Interviewer: The target is a TonB-like protein from an unclassified Chryseobacterium.

Target sequence: MKNLFILCSIFTFLSLSGQEEKVMNPPPPKNYKEIPENYNIDDNLVYFKIEKLSKSFNFAIFDNDILPVENTFIFSFIVEENRTISNIKIEKGKNEKIQNELKHLIFSAKLPATFINDKVTSKRFYRLKFIFDYKKKILKTILL

Starting binder sequence: SPPRLPFSPREFEELAKEDPDDALEFGLIQFRKEYARIGGTEEEAEEALRWFLRYMRGVFREQGLELPEVLERFIAAAQ

This is the structural model for those sequences.
């Protein structure tokens, strides 16, 4: 009996929610101002993916090892229209363990190509600066 | 002029296909940043959040996905 009553309550909620399926933008706040012309919304997704990439670095590769001295790495690459990565270059940083882990992260990150006005996808050049704090196990990634 | 989403709809739709958990996290982060930047009362922000969740639900449902139940309950709850 209680389970049937609970199910009926849930279905009532679902019916109300289903009736309001229309996709609508949120109402603006009273003091809303238009986004400045130079605001680049497309880069917000890039920053999100870069943050996820930074948190995904496997610091366990240094277990039982002396921590590296070298803390700065720079990679450049192209994300093609089909999301494949090409022309990857290591512009700074020599530690091969770190190079290999950063390459793995770059290939896994699914960084976007360029969208031009949501109409056209074209390739995108990336240059990323990776700054390590090995003691705190923090990677900071900067889009150059 | 019409209200704006805090991200490209095409990018969100593609992200939802790629990784629905990332899409949800991204959407909530961008919503929070946009309404913190613009400002408004907490009541206005809560109403706007519920409306925004309905938008994301619509995108998910077009792709055969559902929002987590906790967010569905938040959408359904009164102000």

Designer: Every structure and binding effect here is predicted, and nothing is measured.

Interviewer: Is the binder swap F7Q likely to hurt the interaction?

Designer: Yes, the predicted loss is large. F7, in the binder's opening loop, only grazes target I41, yet the variant has no reliable placement. So light a contact doesn't explain that.

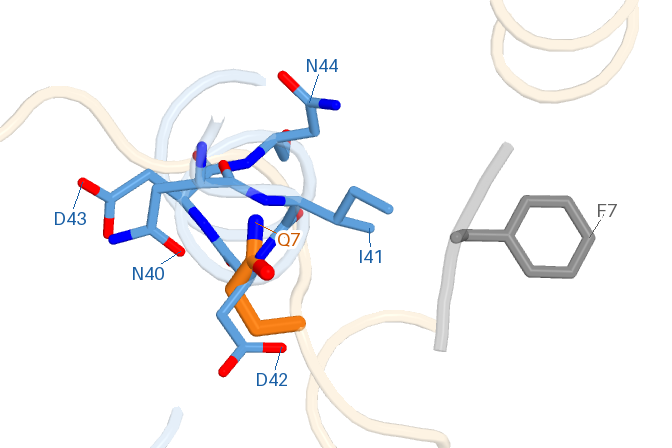
F7Q near target I41 and N44, with the old side chain gray, the new one orange and target residues blue. Each close-up shows one of several predicted models, with close polar atoms joined by dashes; the text counts only contacts that most of the models share.

Interviewer: Is I29Y/A48R predicted to bind more tightly than the parent sequence?

Designer: No, far less tightly, by prediction. Binder I29 in helix 2 rests against target F48, and binder A48 in helix 3 against target P26. The larger replacements may crowd these nonpolar contacts, though either could be responsible.

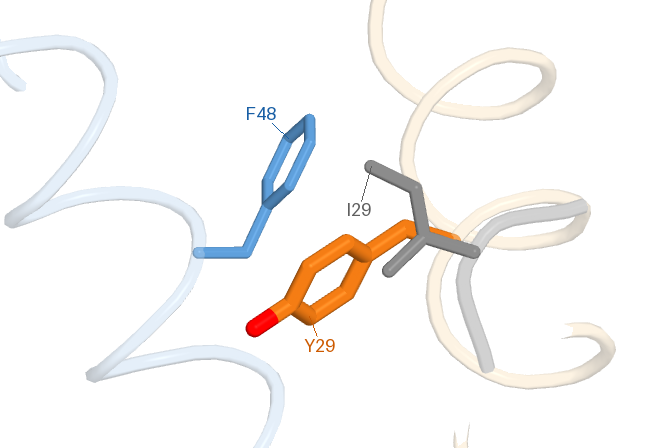
I29Y beside target F48.

Interviewer: Is D22N predicted to bind weaker or stronger?

Designer: Much weaker, the prediction suggests. Binder D22 in helix 2 touches target F48 and forms a salt bridge with target K52. Asparagine is similar in size but neutral, and no clear pose emerges, suggesting the charge matters.

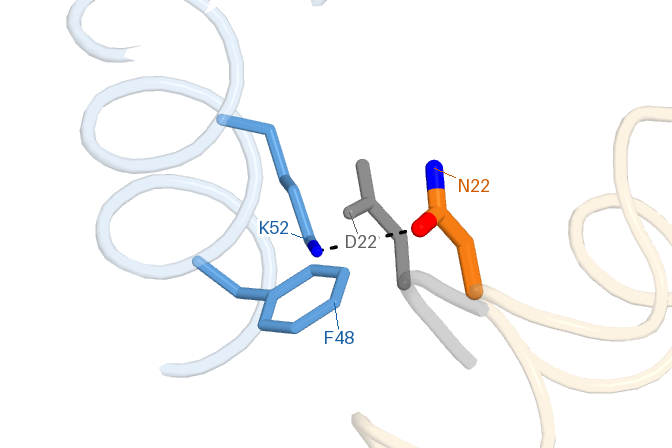
D22N with target F48 and K52.

Interviewer: Is F26L/R57I expected to harm binding?

Designer: Yes, severely, in the prediction. Binder F26 in helix 2 lies against target N44, L45 and F48, while binder R57 has no lasting contact. Leucine may cover that patch poorly, but the swaps aren't separated.

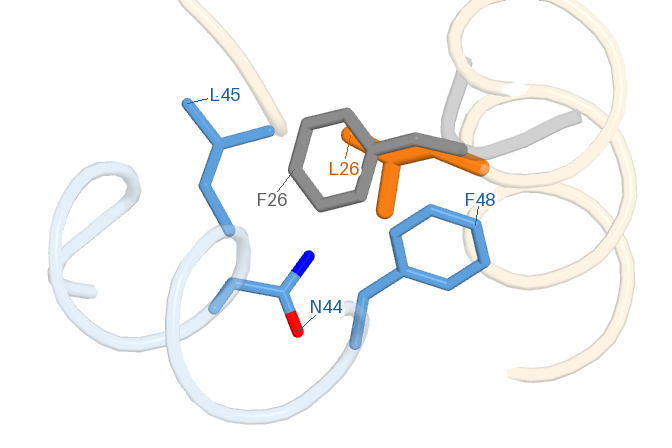
F26L with target N44, L45 and F48.

Interviewer: Does L5G/E34D give a tighter modelled hold?

Designer: No, a looser one is predicted, with an uncertain pose. Neither binder L5 in the opening loop nor binder E34 in helix 2 steadily touches the target, so contacts offer no explanation.

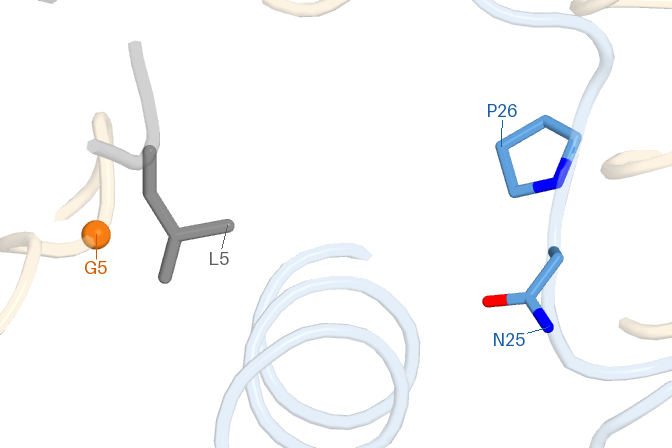
L5G near target N25 and P26.

Interviewer: Is computed binding weaker or stronger with D22F?

Designer: Far weaker, the prediction says. A ring might seem to suit target F48, but it cannot form the salt bridge to target K52, and the binder finds no dependable position.

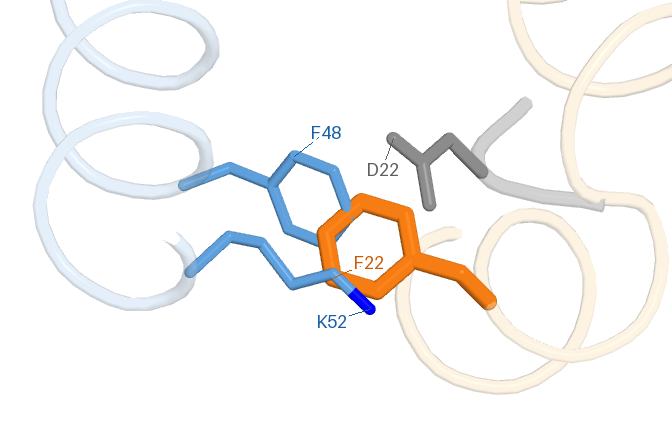
D22F with target F48 and K52.

Interviewer: Is F26M/Y35R likely to hurt?

Designer: Yes, a steep drop is predicted. Binder F26 gives up the ring that meets target N44, L45 and F48, and binder Y35 the ring that meets target P26. Flexible chains may replace those flat surfaces badly, though neither swap is isolated.

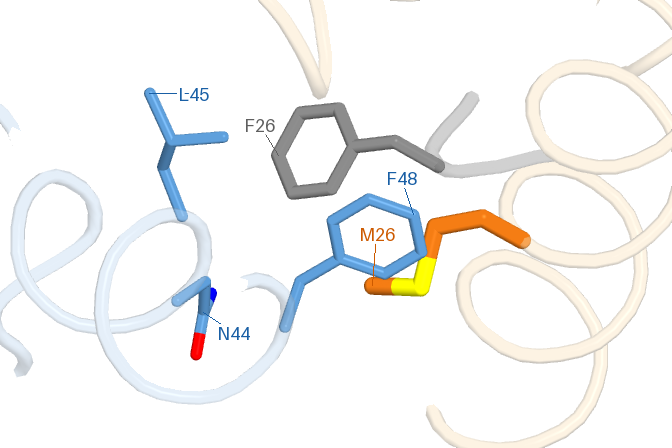
F26M with target N44, L45 and F48.

Interviewer: Is G39P/F52M expected to bind more tightly?

Designer: No, less tightly in the model. Neither binder position, loop 39 or helical 52, holds the target before or after. The pose moves, bringing binder E11 to target D42's backbone and binder L15 to target F48. However, E11 leaves target F115 and binder Q30 loses its hydrogen bond to target N44, perhaps a poor trade.

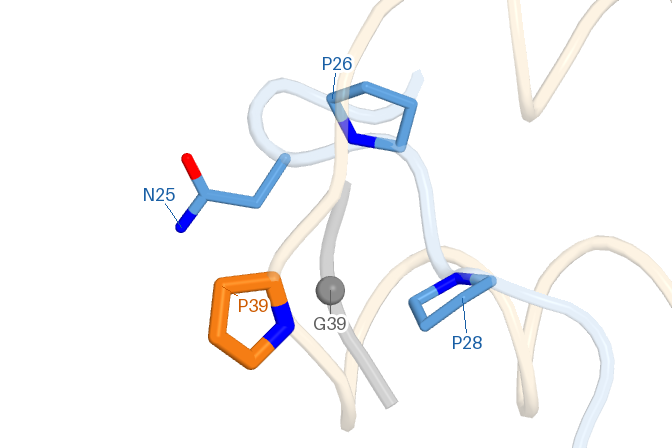
G39P near target N25, P26 and P28.

Interviewer: Would L65E make predicted binding weaker or stronger?

Designer: Stronger, as computed, and it becomes the parent sequence. This binder loop position makes no steady target contact with either side chain. The binder resettles, and its P6 gains a backbone hydrogen bond to target N44, so the benefit appears indirect.

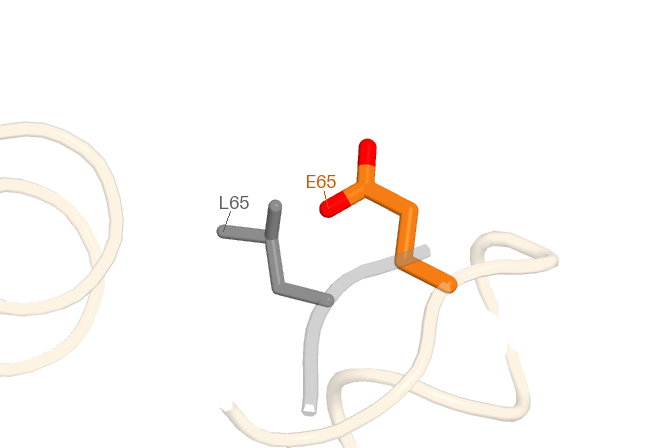
L65E, with no target residue close enough to show.

Interviewer: Would P6V/W51A damage the modelled interaction?

Designer: Yes, it likely does. In a shifted pose, binder V6 keeps the backbone bond to target N44 and adds contact with target Y39. Binder W51 in helix 3 brushes target P26 and P27, whereas alanine only skims target M24. Losing proline's rigidity or tryptophan's broad ring could be the cost.

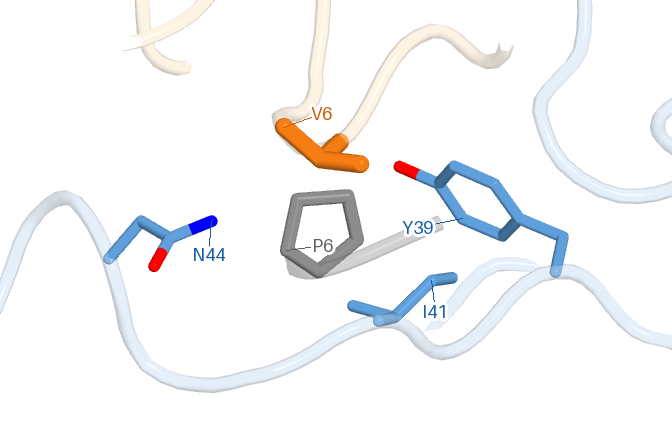
P6V with target Y39, I41 and N44.

Interviewer: Is E18K predicted to bind more tightly than the parent sequence?

Designer: No, far less tightly, as modelled. Binder E18 in helix 1 forms salt bridges with target K49 and R83 and touches target K110. Lysine probably meets repulsion among those positive charges, and no convincing pose remains.

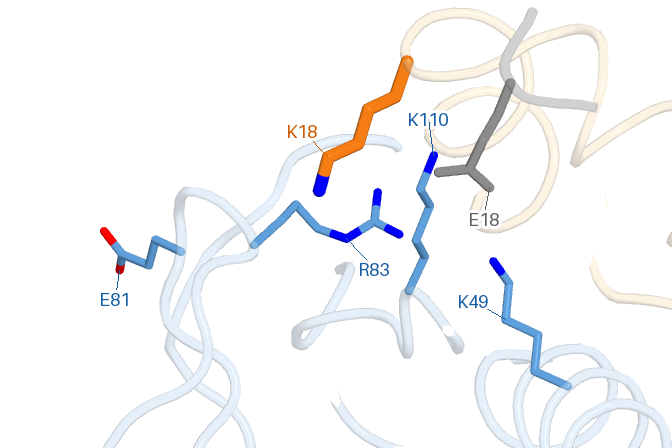
E18K among target K49, R83 and K110.

Interviewer: Is expected binding weaker or stronger with Q30A?

Designer: Probably neither, so the parent sequence stays. Binder Q30 in helix 2 leans on target N44, which alanine hardly reaches. As the pose adjusts, binder R4 leaves target Y39, but binder K33 hydrogen-bonds to target N44 and binder R10 to target D118, possibly compensating.

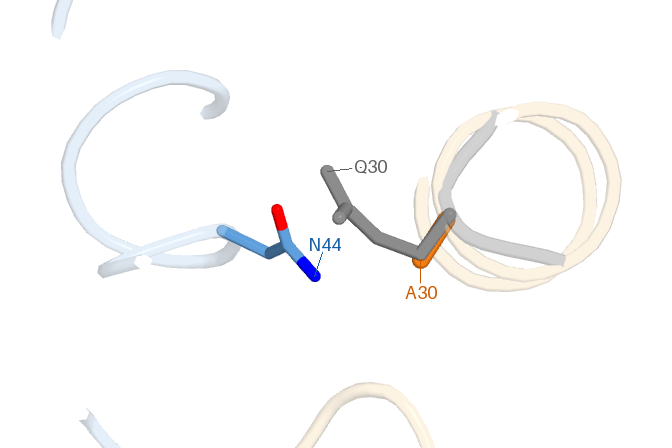
Q30A beside target N44.

Interviewer: Is P9A/E34Q likely to hurt?

Designer: No, it is actually predicted to help, and both swaps carry forward. Binder position 9 in helix 1 stays clear of the target. Binder position 34, previously unengaged, now hydrogen-bonds to target K33's backbone and touches target I35. The pose shifts, and binder P3 and R4 reach target E34, with R4 also bonding to target Y32 while leaving Y39. Removing a negative charge near this partly acidic loop may help, but P9A could contribute too.

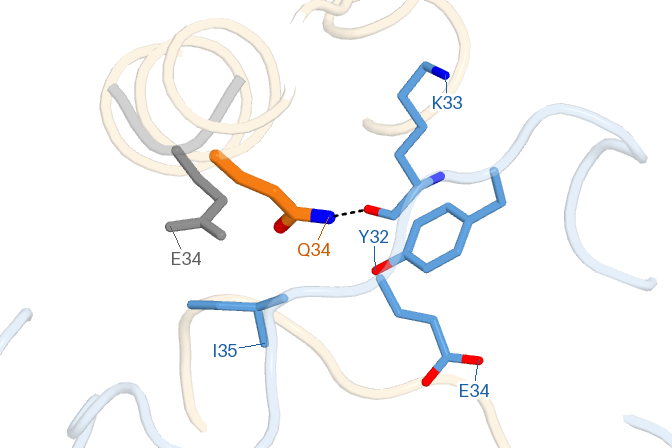
Binder E34Q beside target Y32, K33, E34 and I35.

Interviewer: Does E25A tighten predicted binding?

Designer: No, it is expected to loosen it greatly. Binder E25 in helix 2 lies against target F48 and pairs with target K52. Alanine lacks both the reach and the charge, which plausibly explains why the pose becomes unreliable.

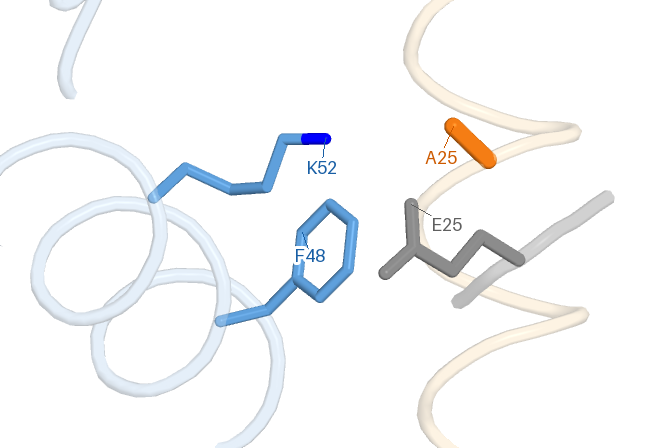
E25A with target F48 and K52.

Interviewer: Would D22I come out weaker or stronger in the prediction?

Designer: Much weaker, as modelled, with no settled pose. Like asparagine and phenylalanine, isoleucine cannot form a salt bridge with target K52. Such different shapes all faring poorly points to the missing charge.

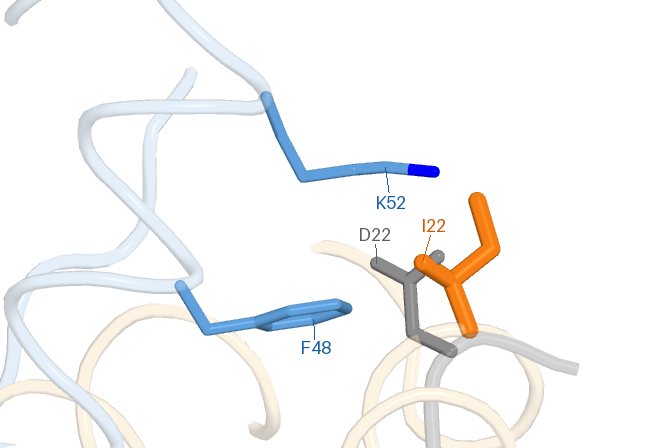
D22I with target F48 and K52.

Interviewer: Is P3S expected to harm the interaction?

Designer: Yes, it likely does. Binder P3 in the opening loop nestles against target P28, Y32 and E34, while serine only grazes target N25 and P26. The pose moves, separating binder Y35 from target K33 and binder A48 from target Y32. Proline's rigid, nonpolar ring may help hold these loops together.

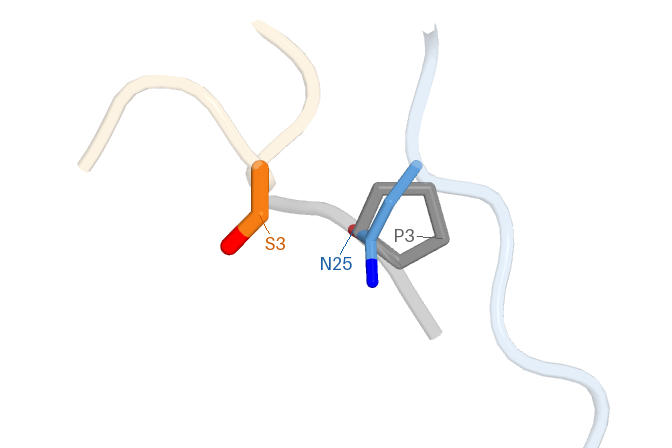
P3S near target N25.

Interviewer: Does the modelled Q34V variant bind more tightly?

Designer: Yes, more tightly by prediction, and it is kept. Binder position 34 gives up its hydrogen bond to target K33, but valine sits against target I35 and Y39. Binder R4 and P6 also reach target I35, and binder I38 meets target P36, although binder P3 and E44 lose target E34 and N31, respectively. Nonpolar packing seems to be worth more here than the bond.

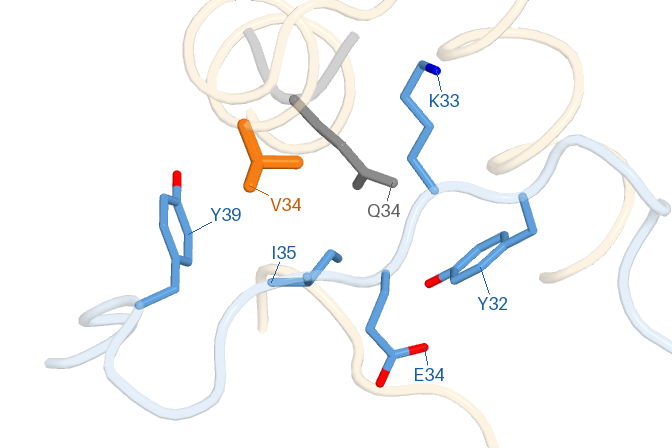
Q34V with target K33, I35 and Y39.

Interviewer: Is Y55F expected to bind weaker or stronger?

Designer: Far weaker, according to the prediction, with no trustworthy pose. Binder Y55 in helix 3 rests against target N25. Only the hydroxyl is removed, and no hydrogen bond from it to the target is evident, so the contacts leave this large loss unexplained.

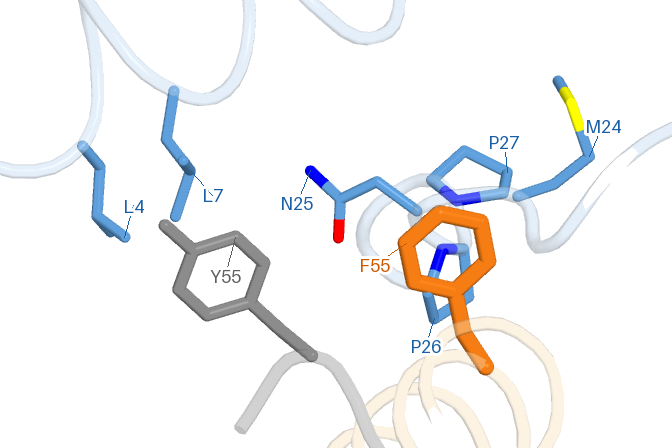
Y55F near target M24, N25 and P26.

Interviewer: Which design is best overall?

Designer: The one carrying P9A/E34V/L65E relative to the start. It is predicted to bind far better, with a confidently modelled interface.

Final binder sequence: SPPRLPFSAREFEELAKEDPDDALEFGLIQFRKVYARIGGTEEEAEEALRWFLRYMRGVFREQGEELPEVLERFIAAAQ

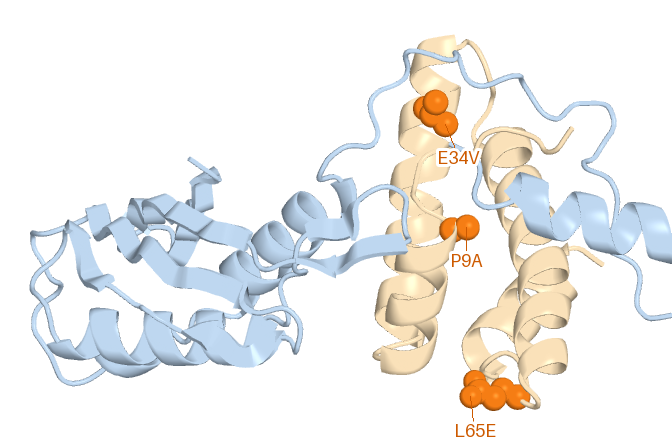
The final complex, with the target pale blue, the binder pale orange and the changed side chains as orange spheres.

Interviewer: What does this target want from a binder?

Designer: The predictions favor acidic side chains facing its basic residues: binder E18 against target K49 and R83, and binder D22 and E25 against target K52. Beside them, binder F26 and I29 supply nonpolar cover for target F48, though they are only varied alongside other swaps. Binder S8, R10, E11 and E14 meet the target around F115 and D118, but remain untested.

Along the target's proline-rich loop, the predictions favor rings: binder P3 and Y55 and, less certainly, Y35 and W51. A compact nonpolar residue at binder position 34 suits target I35 and Y39. Binder position 30 tolerates alanine, and glutamate is favored at 65, away from the interface.

The changes to avoid, on these predictions, are neutralizing or reversing the acids at binder 18, 22 and 25, making binder P3 or F7 polar, and removing binder Y55's hydroxyl.